# Tuning a minibinder against a single-stranded DNA-binding protein

The surface covered by this binder was a stretch of β-sheet on a single-stranded DNA-binding protein from the Terrabacteria group, with exposed hydrophobic side chains flanked by charged ones. The 80-residue binder laid a strand along the sheet's edge and two helices over its face. All structures here were predicted, and every verdict on binding came from scoring their interfaces rather than from experiment.

Target: MAVRGLNKVFLIGNLGADPEMRYTPSGRAVTTFRLAVSRTWKDPNTGEQQQDTQWFRVVAWAQLAEICNRYLSRGRQVFVEGRLQTRSWEGQDGTRRYVTEVVAQDVVLLGAAPAVAEELPAIDLGVPPEEGLEEEEELPF

Starting binder: SLEEALRALREFRRDVREGKPNREGPRGQYIGEYSEDDLPIPLIVAAAPFRSDSPEALERILRRLDRAIEEVRELIEAQQ

The two are predicted to dock like this:
């Protein structure tokens, strides 16, 4: 019997920009957004508060994609349950490129964004081509 | 390890149930190492401070965490 690995991702964070919805050639909806997850800790040496922000690219399919596109916007805080998926493609220069995405299984809207302004930097690592995305109704496990 | 994953999920569930924002507890934990070529893929729990005024949203989250916890328990038992 093959050993089954765990592939589970749980995130709570805020959208860095409005979600972007597209349709595949087969007509299936896909929505992507970037989620900022910030955490704080106390430096044990200095006692000073420190902060770190991690960015996740989230992909939602089909009905969930439509829900995300309709109800999410920049700054909203959400809970995301999903799994990791790494996709690759060949860039225009012939090099192999990779992106790691969270394929959402559920997204739950949380309360309103904090009143603190969220000036998130734009990071442009290129847009992965859709031809590397797999349409998924159920994932094998 | 699966036991570390179970512990992380239980901690996250507790944090969600208590509604604690801005915690210095779990630090957006990555359980295991993600690798593009290597399996198994780890558990990732990464949560910003949050608040929710919606008991329904919290309950949905807790149900998903409960299901995940049970799934990990089953994987642990299958290794026995």
């Amino acid at each position: 019997m093959a050993v089954r690995g765990l592939n589970k991702v749980f995130l709570i964070g805020n959208l860095g920009a409005d979600p972007e919805m597209r349709y595949t050639p087969s007509g299936r909806a896909v929505t992507t957004f970037r989620l900022a997850v910030s955490r704080t800790w106390k430096d044990p040496n200095t006692g000073e508060q420190q902060q770190d922000t991690q960015w996740f690219r989230v992909v939602a399919w089909a009905q969930l994609a439509e829900i995300c596109n309709r109800y999410l916007s920049r700054g909203r805080q959400v809970f995301v349950e999903g799994r990791l998926q790494t996709r690759s493609w060949e860039g225009q220069d012939g090099t192999r490129r990779y992106v790691t995405e969270v394929v959402a299984q559920d997204v739950v809207l949380l309360g309103a964004a904090p009143a603190v302004a969220e000036e998130l930097p734009a990071i442009d690592l290129g847009v992965p081509p859709e031809e590397g995305l797999e349409e998924e109704e159920e994932l094998p496990f | 390890s699966l036991e570390e994953a179970l512990r992380a999920l239980r901690e996250f569930r507790r944090d969600v149930r208590e509604g604690k924002p801005n915690r210095e507890g779990p630090r957006g934990q990555y359980i295991g190492e993600y690798s593009e070529d290597d399996l198994p893929i780890p558990l990732i729990v990464a949560a910003a401070p949050f608040r929710s005024d919606s008991p329904e949203a919290l309950e949905r989250i807790l149900r998903r965490l409960d299901r995940a916890i049970e799934e990990v328990r089953e994987l642990i038992e299958a290794q026995q």

Each mutant was made from, and compared with, the best design so far, called the current lead. All substitutions were in the binder.

## 1. A57->H

A57, in the second helix, only grazed target V108, L109 and L110. Histidine was predicted to weaken binding. It rested against target V108 and L109 and hydrogen-bonded to the latter's backbone, but a bulky polar ring may have cost more to accommodate than those contacts repaid.

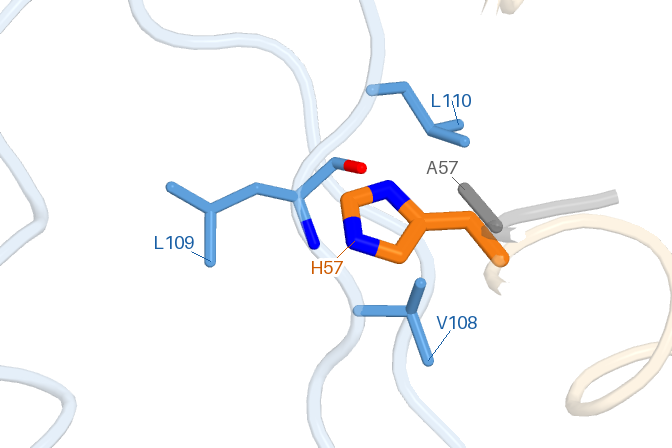
A57->H beside target V108, L109 and L110, with the old side chain gray, the new one orange and target residues blue. Here and below, any dashes link polar atoms that lie close in one sampled model; only those that persist from model to model count as bonds in the text.

## 2. L43->I

L43, on the binder's edge strand, lay against target K8 and F10. The mutant was predicted to bind worse. Isoleucine kept both partners, so the contacts offered no explanation, though branching nearer the backbone may have altered the fit.

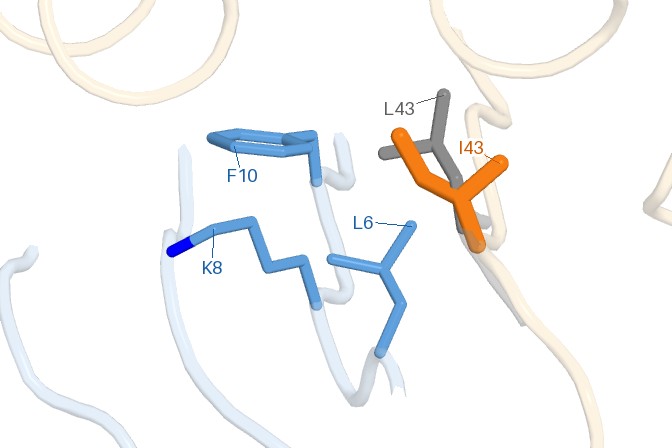
L43->I with target L6, K8 and F10.

## 3. I44->L, A46->P and L65->F

I44 and A46 paired with the target backbone at K8, F10 and I12, and I44 also touched target V9, F56 and L84. Helix residue L65 met target F10. The combination was strongly disfavored by the calculation, which found no reliable binding mode. Proline was the likeliest culprit, since it lacks the backbone NH used in strand pairing, but it was not tested alone.

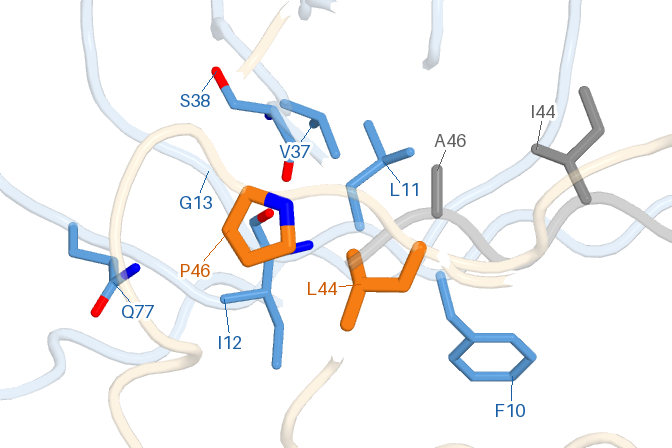
I44->L and A46->P, overlaid on the earlier design's pose, with target F10, L11, I12 and V37.

## 4. L9->I and F12->Y

From the first helix, L9 and F12 both contacted target F10, and F12 also reached target I12 and F79. The pair was predicted to impair binding severely, leaving the binder's placement uncertain. A hydroxyl in this greasy cluster, or a β-branched residue in the helix, could have been responsible.

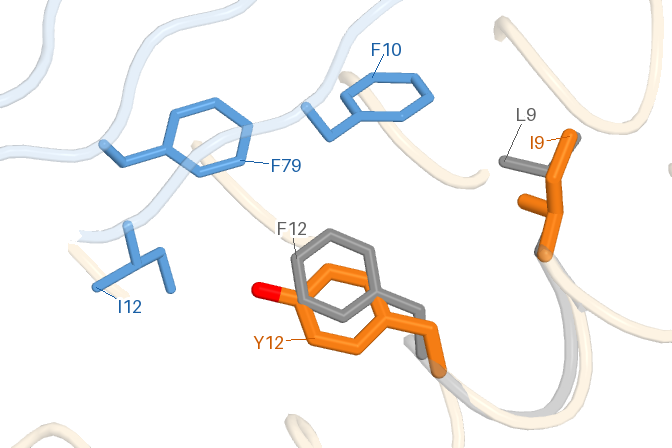
L9->I and F12->Y with target F10, I12 and F79.

## 5. F12->W and E36->L

F12 sat against target F10, I12 and F79, while loop residue E36 had no lasting partner on the target. This mutant was inferior by the score. Tryptophan retained target F10 and I12 but not F79, binder I61 lost target V108, and L36 remained unengaged. The larger ring may have displaced its neighbors, though the loop substitution could also have mattered.

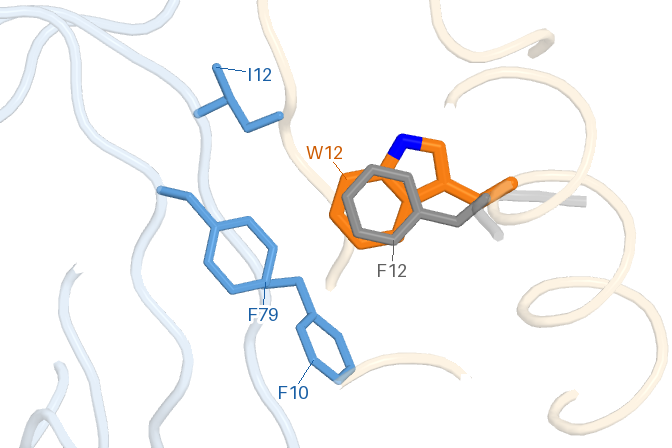
F12->W with target F10, I12 and F79.

## 6. L39->R, A48->S and A68->E

L39 made no consistent target contact, A48 paired with the backbone of target I12, and A68 touched target K8 and F10. Together the substitutions were predicted to improve binding, and this mutant became the current lead.

S48 kept the pairing and added hydrogen bonds to the backbone of target I12 and S38. E68 formed a salt bridge with target K8, replacing one from binder E71, while R39 found no regular partner. Serine and glutamate both suited their polar neighbors, but the credit could not be divided.

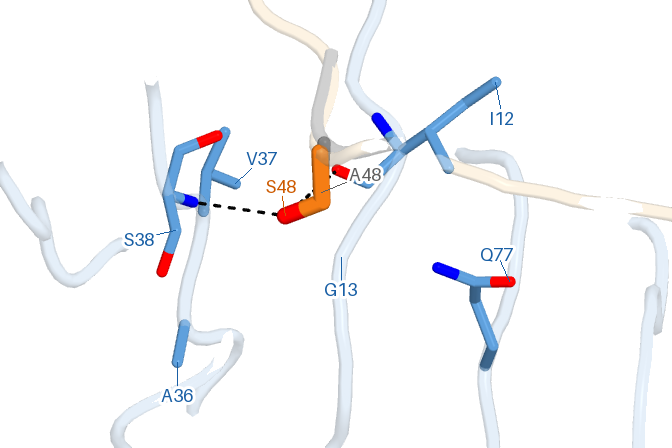
A48->S with target I12, G13, V37 and S38.

## 7. A46->P, R60->M and E68->P

A46 belonged to the strand pairing, and R60 and E68 made salt bridges with target D106 and K8, respectively. Predicted binding was far worse, and no dependable complex emerged. Prolines in both a strand and a helix, plus the loss of both charges, offered several plausible causes.

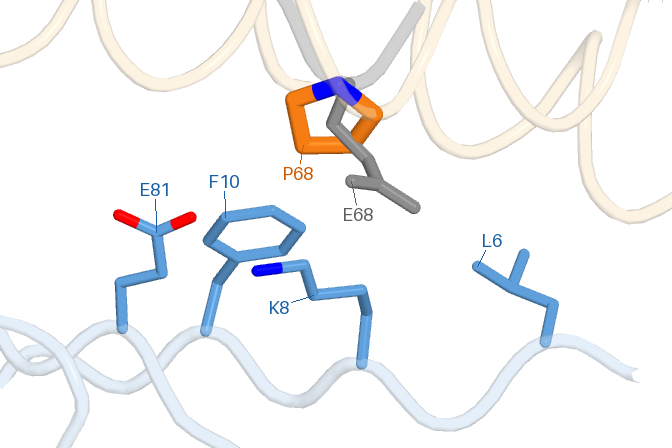
E68->P with target L6, K8, F10 and E81.

## 8. P42->T

P42, on the edge strand, only brushed target L6, N7, K8 and L84. The calculation favored threonine, making this mutant the current lead.

T42 formed backbone hydrogen bonds with target L6 and K8 and settled against target L84. Binder P40 now paired with target L6 too, although binder F12 lost target I12 and F79. Replacing proline supplied a backbone NH, and threonine suits β-strands, so the gain probably came from extending the shared sheet.

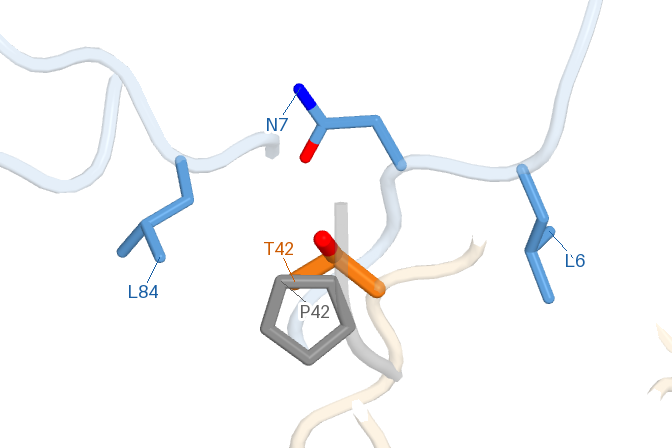
P42->T with target L6, N7 and L84.

## 9. I44->M and D53->I

The I44 side chain contacted target V9, F56 and L84, while loop residue D53 skimmed target G111 and A112. This mutant was predicted to bind better and took over as the current lead.

M44 preserved the backbone pairing and exchanged target L84 for L11, and I53 leaned on target L110. Flexible methionine may have fitted its hydrophobic surroundings better, and isoleucine offered a nonpolar partner for the leucine. Either or both could have helped.

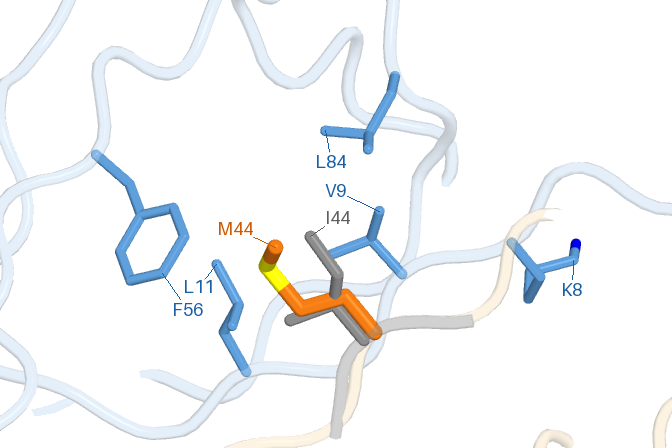
I44->M with target V9, L11, F56 and L84.

## 10. R64->H

R64 formed salt bridges with target E81 and D106. Histidine was disfavored by the calculation. It still touched both and hydrogen-bonded to target D106, but the salt bridges vanished. A shorter, mostly neutral side chain was probably a poor match for this acidic patch.

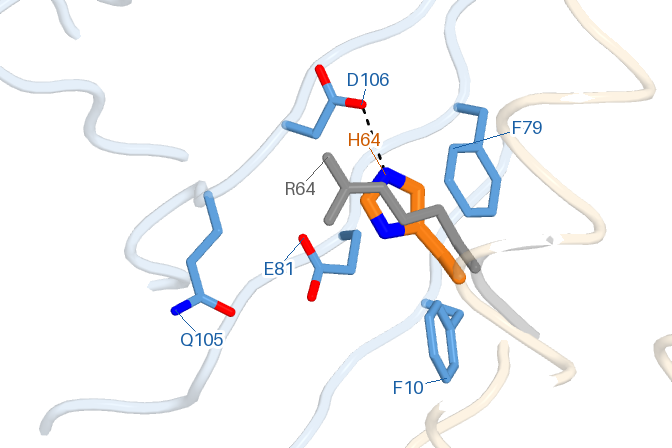
R64->H with target F79, E81 and D106.

## 11. F12->I

In the current lead, F12 rested on target F10. Isoleucine was predicted to weaken binding greatly. It made no sustained target contact, and binder E68 lost its salt bridge with target K8. The shorter side chain probably could not replace the aromatic ring, so hydrophobicity alone seemed insufficient.

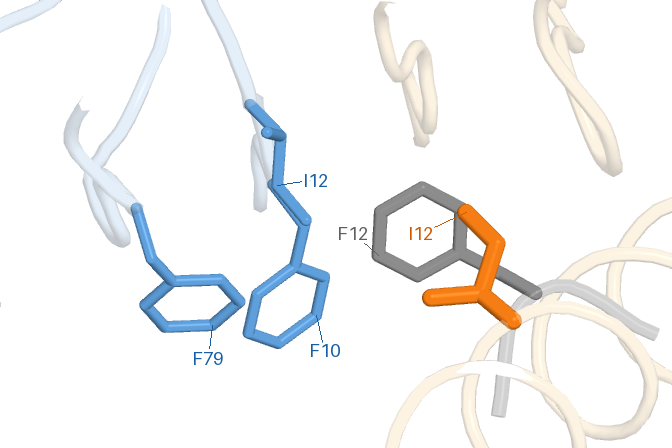
F12->I with target F10, I12 and F79.

## 12. E68->R

E68 lay against target K8 and F10, forming a salt bridge with the lysine. By the score, the charge reversal was far inferior. Arginine gained a salt bridge with target E81 but placed its positive charge close to target K8. That repulsion, along with the lost attraction, likely outweighed the new pairing.

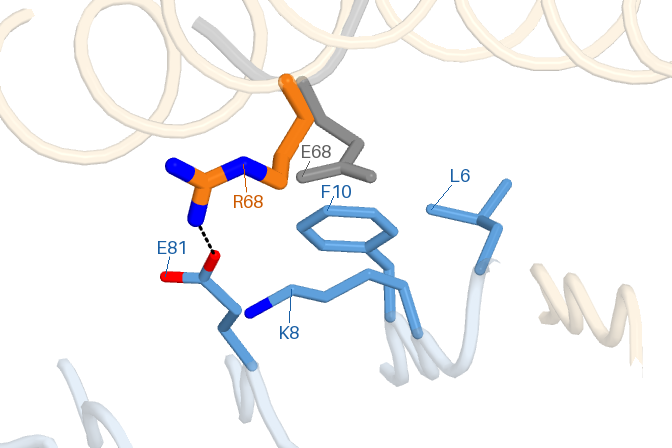
E68->R with target K8, F10 and E81.

## 13. E24->D and P49->G

E24 lightly touched target W41, and the P49 backbone hydrogen-bonded to target Q77. These loop substitutions were predicted to impair binding. Both interactions survived, but binder M44 lost target L11 and binder V45 lost target F10. Glycine may have loosened the end of the strand, although its effect was not isolated.

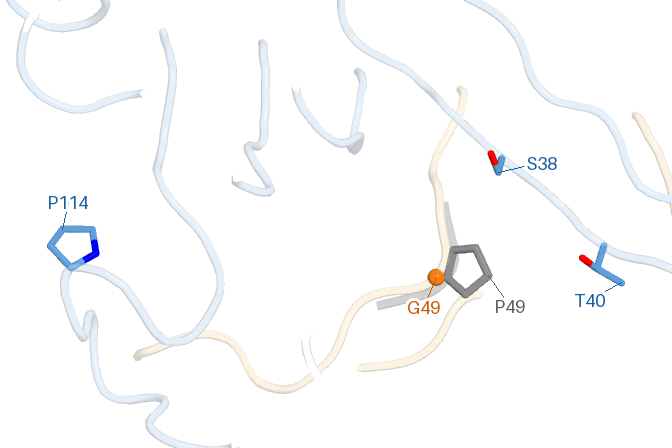
P49->G with target S38, T40 and P114.

## 14. R17->A

R17, in the first helix, had no persistent contact with the target. Predicted binding was essentially unchanged, and the current lead was retained. Alanine made no contact either, consistent with a position outside the interface.

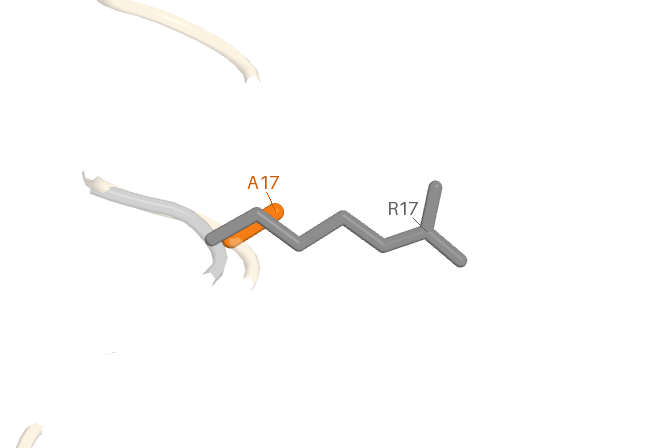
R17->A, with no target residue near enough to be drawn.

## 15. P49->L and I61->M

P49 made its backbone hydrogen bond to target Q77, and I61 nestled against target F79 and V108. The mutant was predicted to bind worse. L49 kept the hydrogen bond, M61 traded target V108 for L110, and binder M44 lost target L11. A less rigid loop or a poorer helix fit could have explained the result.

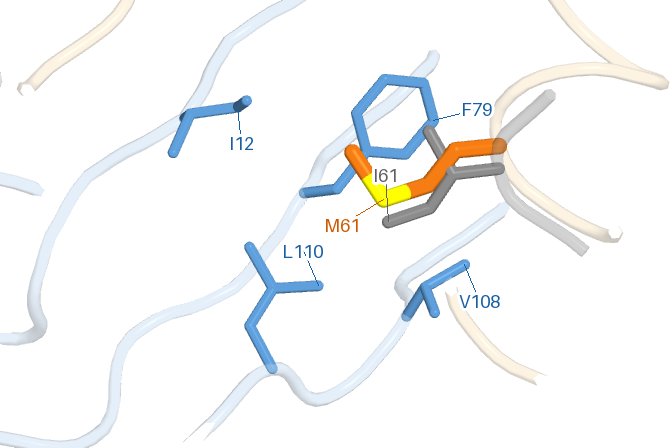
I61->M with target I12, F79, V108 and L110.

## 16. G25->Y, F50->W and I61->D

G25 made glancing contact with target R39, F50 touched target I12, and I61 covered target F79 and V108. The calculation heavily disfavored this set and could not place the binder with confidence. Burying aspartate among hydrophobic residues, near acidic target E81 and D106, was a likely problem, though the bulkier aromatics may have contributed.

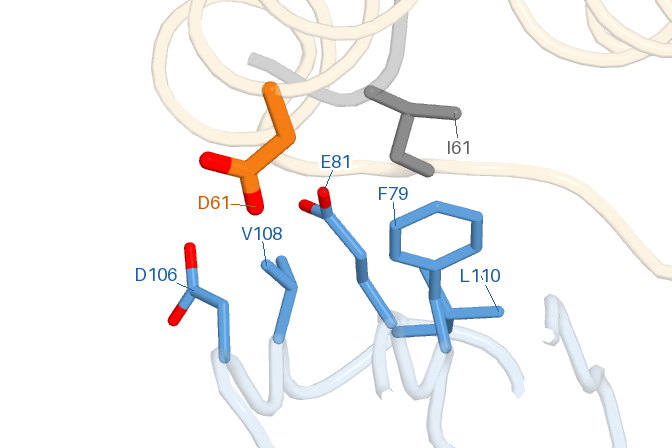
I61->D with target F79, E81, D106 and V108.

## 17. D37->V, A46->V and A57->I

D37 had no regular target partner, A46 paired with the backbone of target F10 and I12, and A57 lay at the fringe of target V108, L109 and L110. The substitutions were predicted to weaken binding. Binder V37 and I57 gained nothing, while V46 kept the pairing and contacted target L11 and V37. Binder M44 lost target L11, so valine may have crowded it, but that remained one possibility among several.

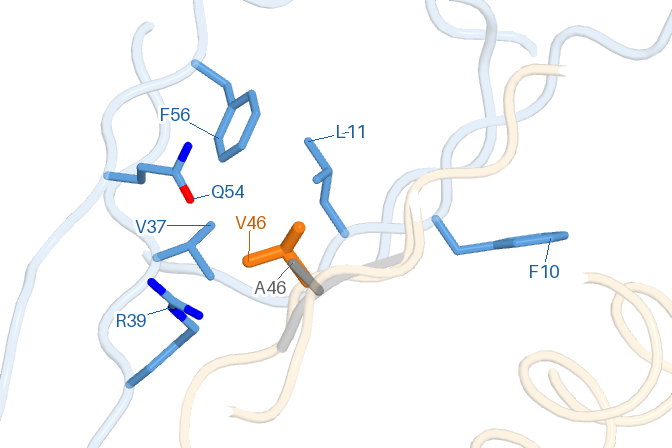
A46->V with target F10, L11, V37 and F56.

## The final design and what this target wants

The best design was mutant 9, carrying L39->R, P42->T, I44->M, A48->S, D53->I and A68->E. Its interface was confidently modelled, and it was predicted to bind far better than the starting binder.

Final binder: SLEEALRALREFRRDVREGKPNREGPRGQYIGEYSEDDRPITLMVAASPFRSISPEALERILRRLDREIEEVRELIEAQQ

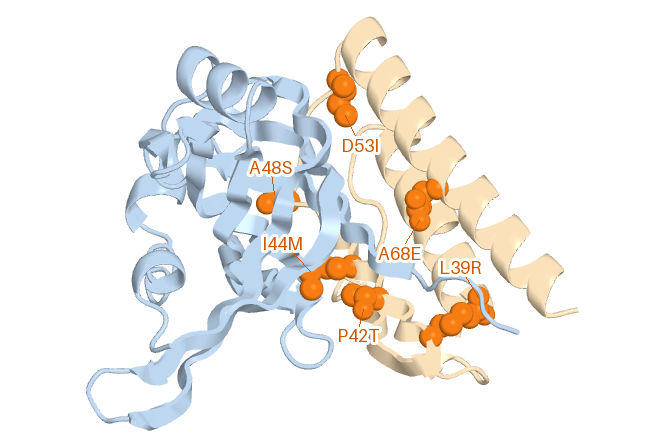
The whole final complex, with the target pale blue, the binder pale orange and side chains differing from the start as orange spheres.

The predictions favored a binder strand pairing with the target backbone from L6 to I12, with threonine at binder position 42, leucine at 43 and small alanine at 46. Methionine at 44, serine at 48 and isoleucine at 53 were favored too, though only within combinations.

On the sheet's face, the calculations preferred phenylalanine at binder position 12 against target F10, and the best design kept isoleucine at 61 against target F79 and V108. They also favored complementary charges, with binder R64 facing target E81 and D106 and binder E68 facing target K8.

The predictions argued against proline at binder position 42, histidine at 57 and a positive charge beside target K8. Less certainly, since these came with other substitutions, they disfavored proline at 46 or 68, aspartate at 61 and replacing P49.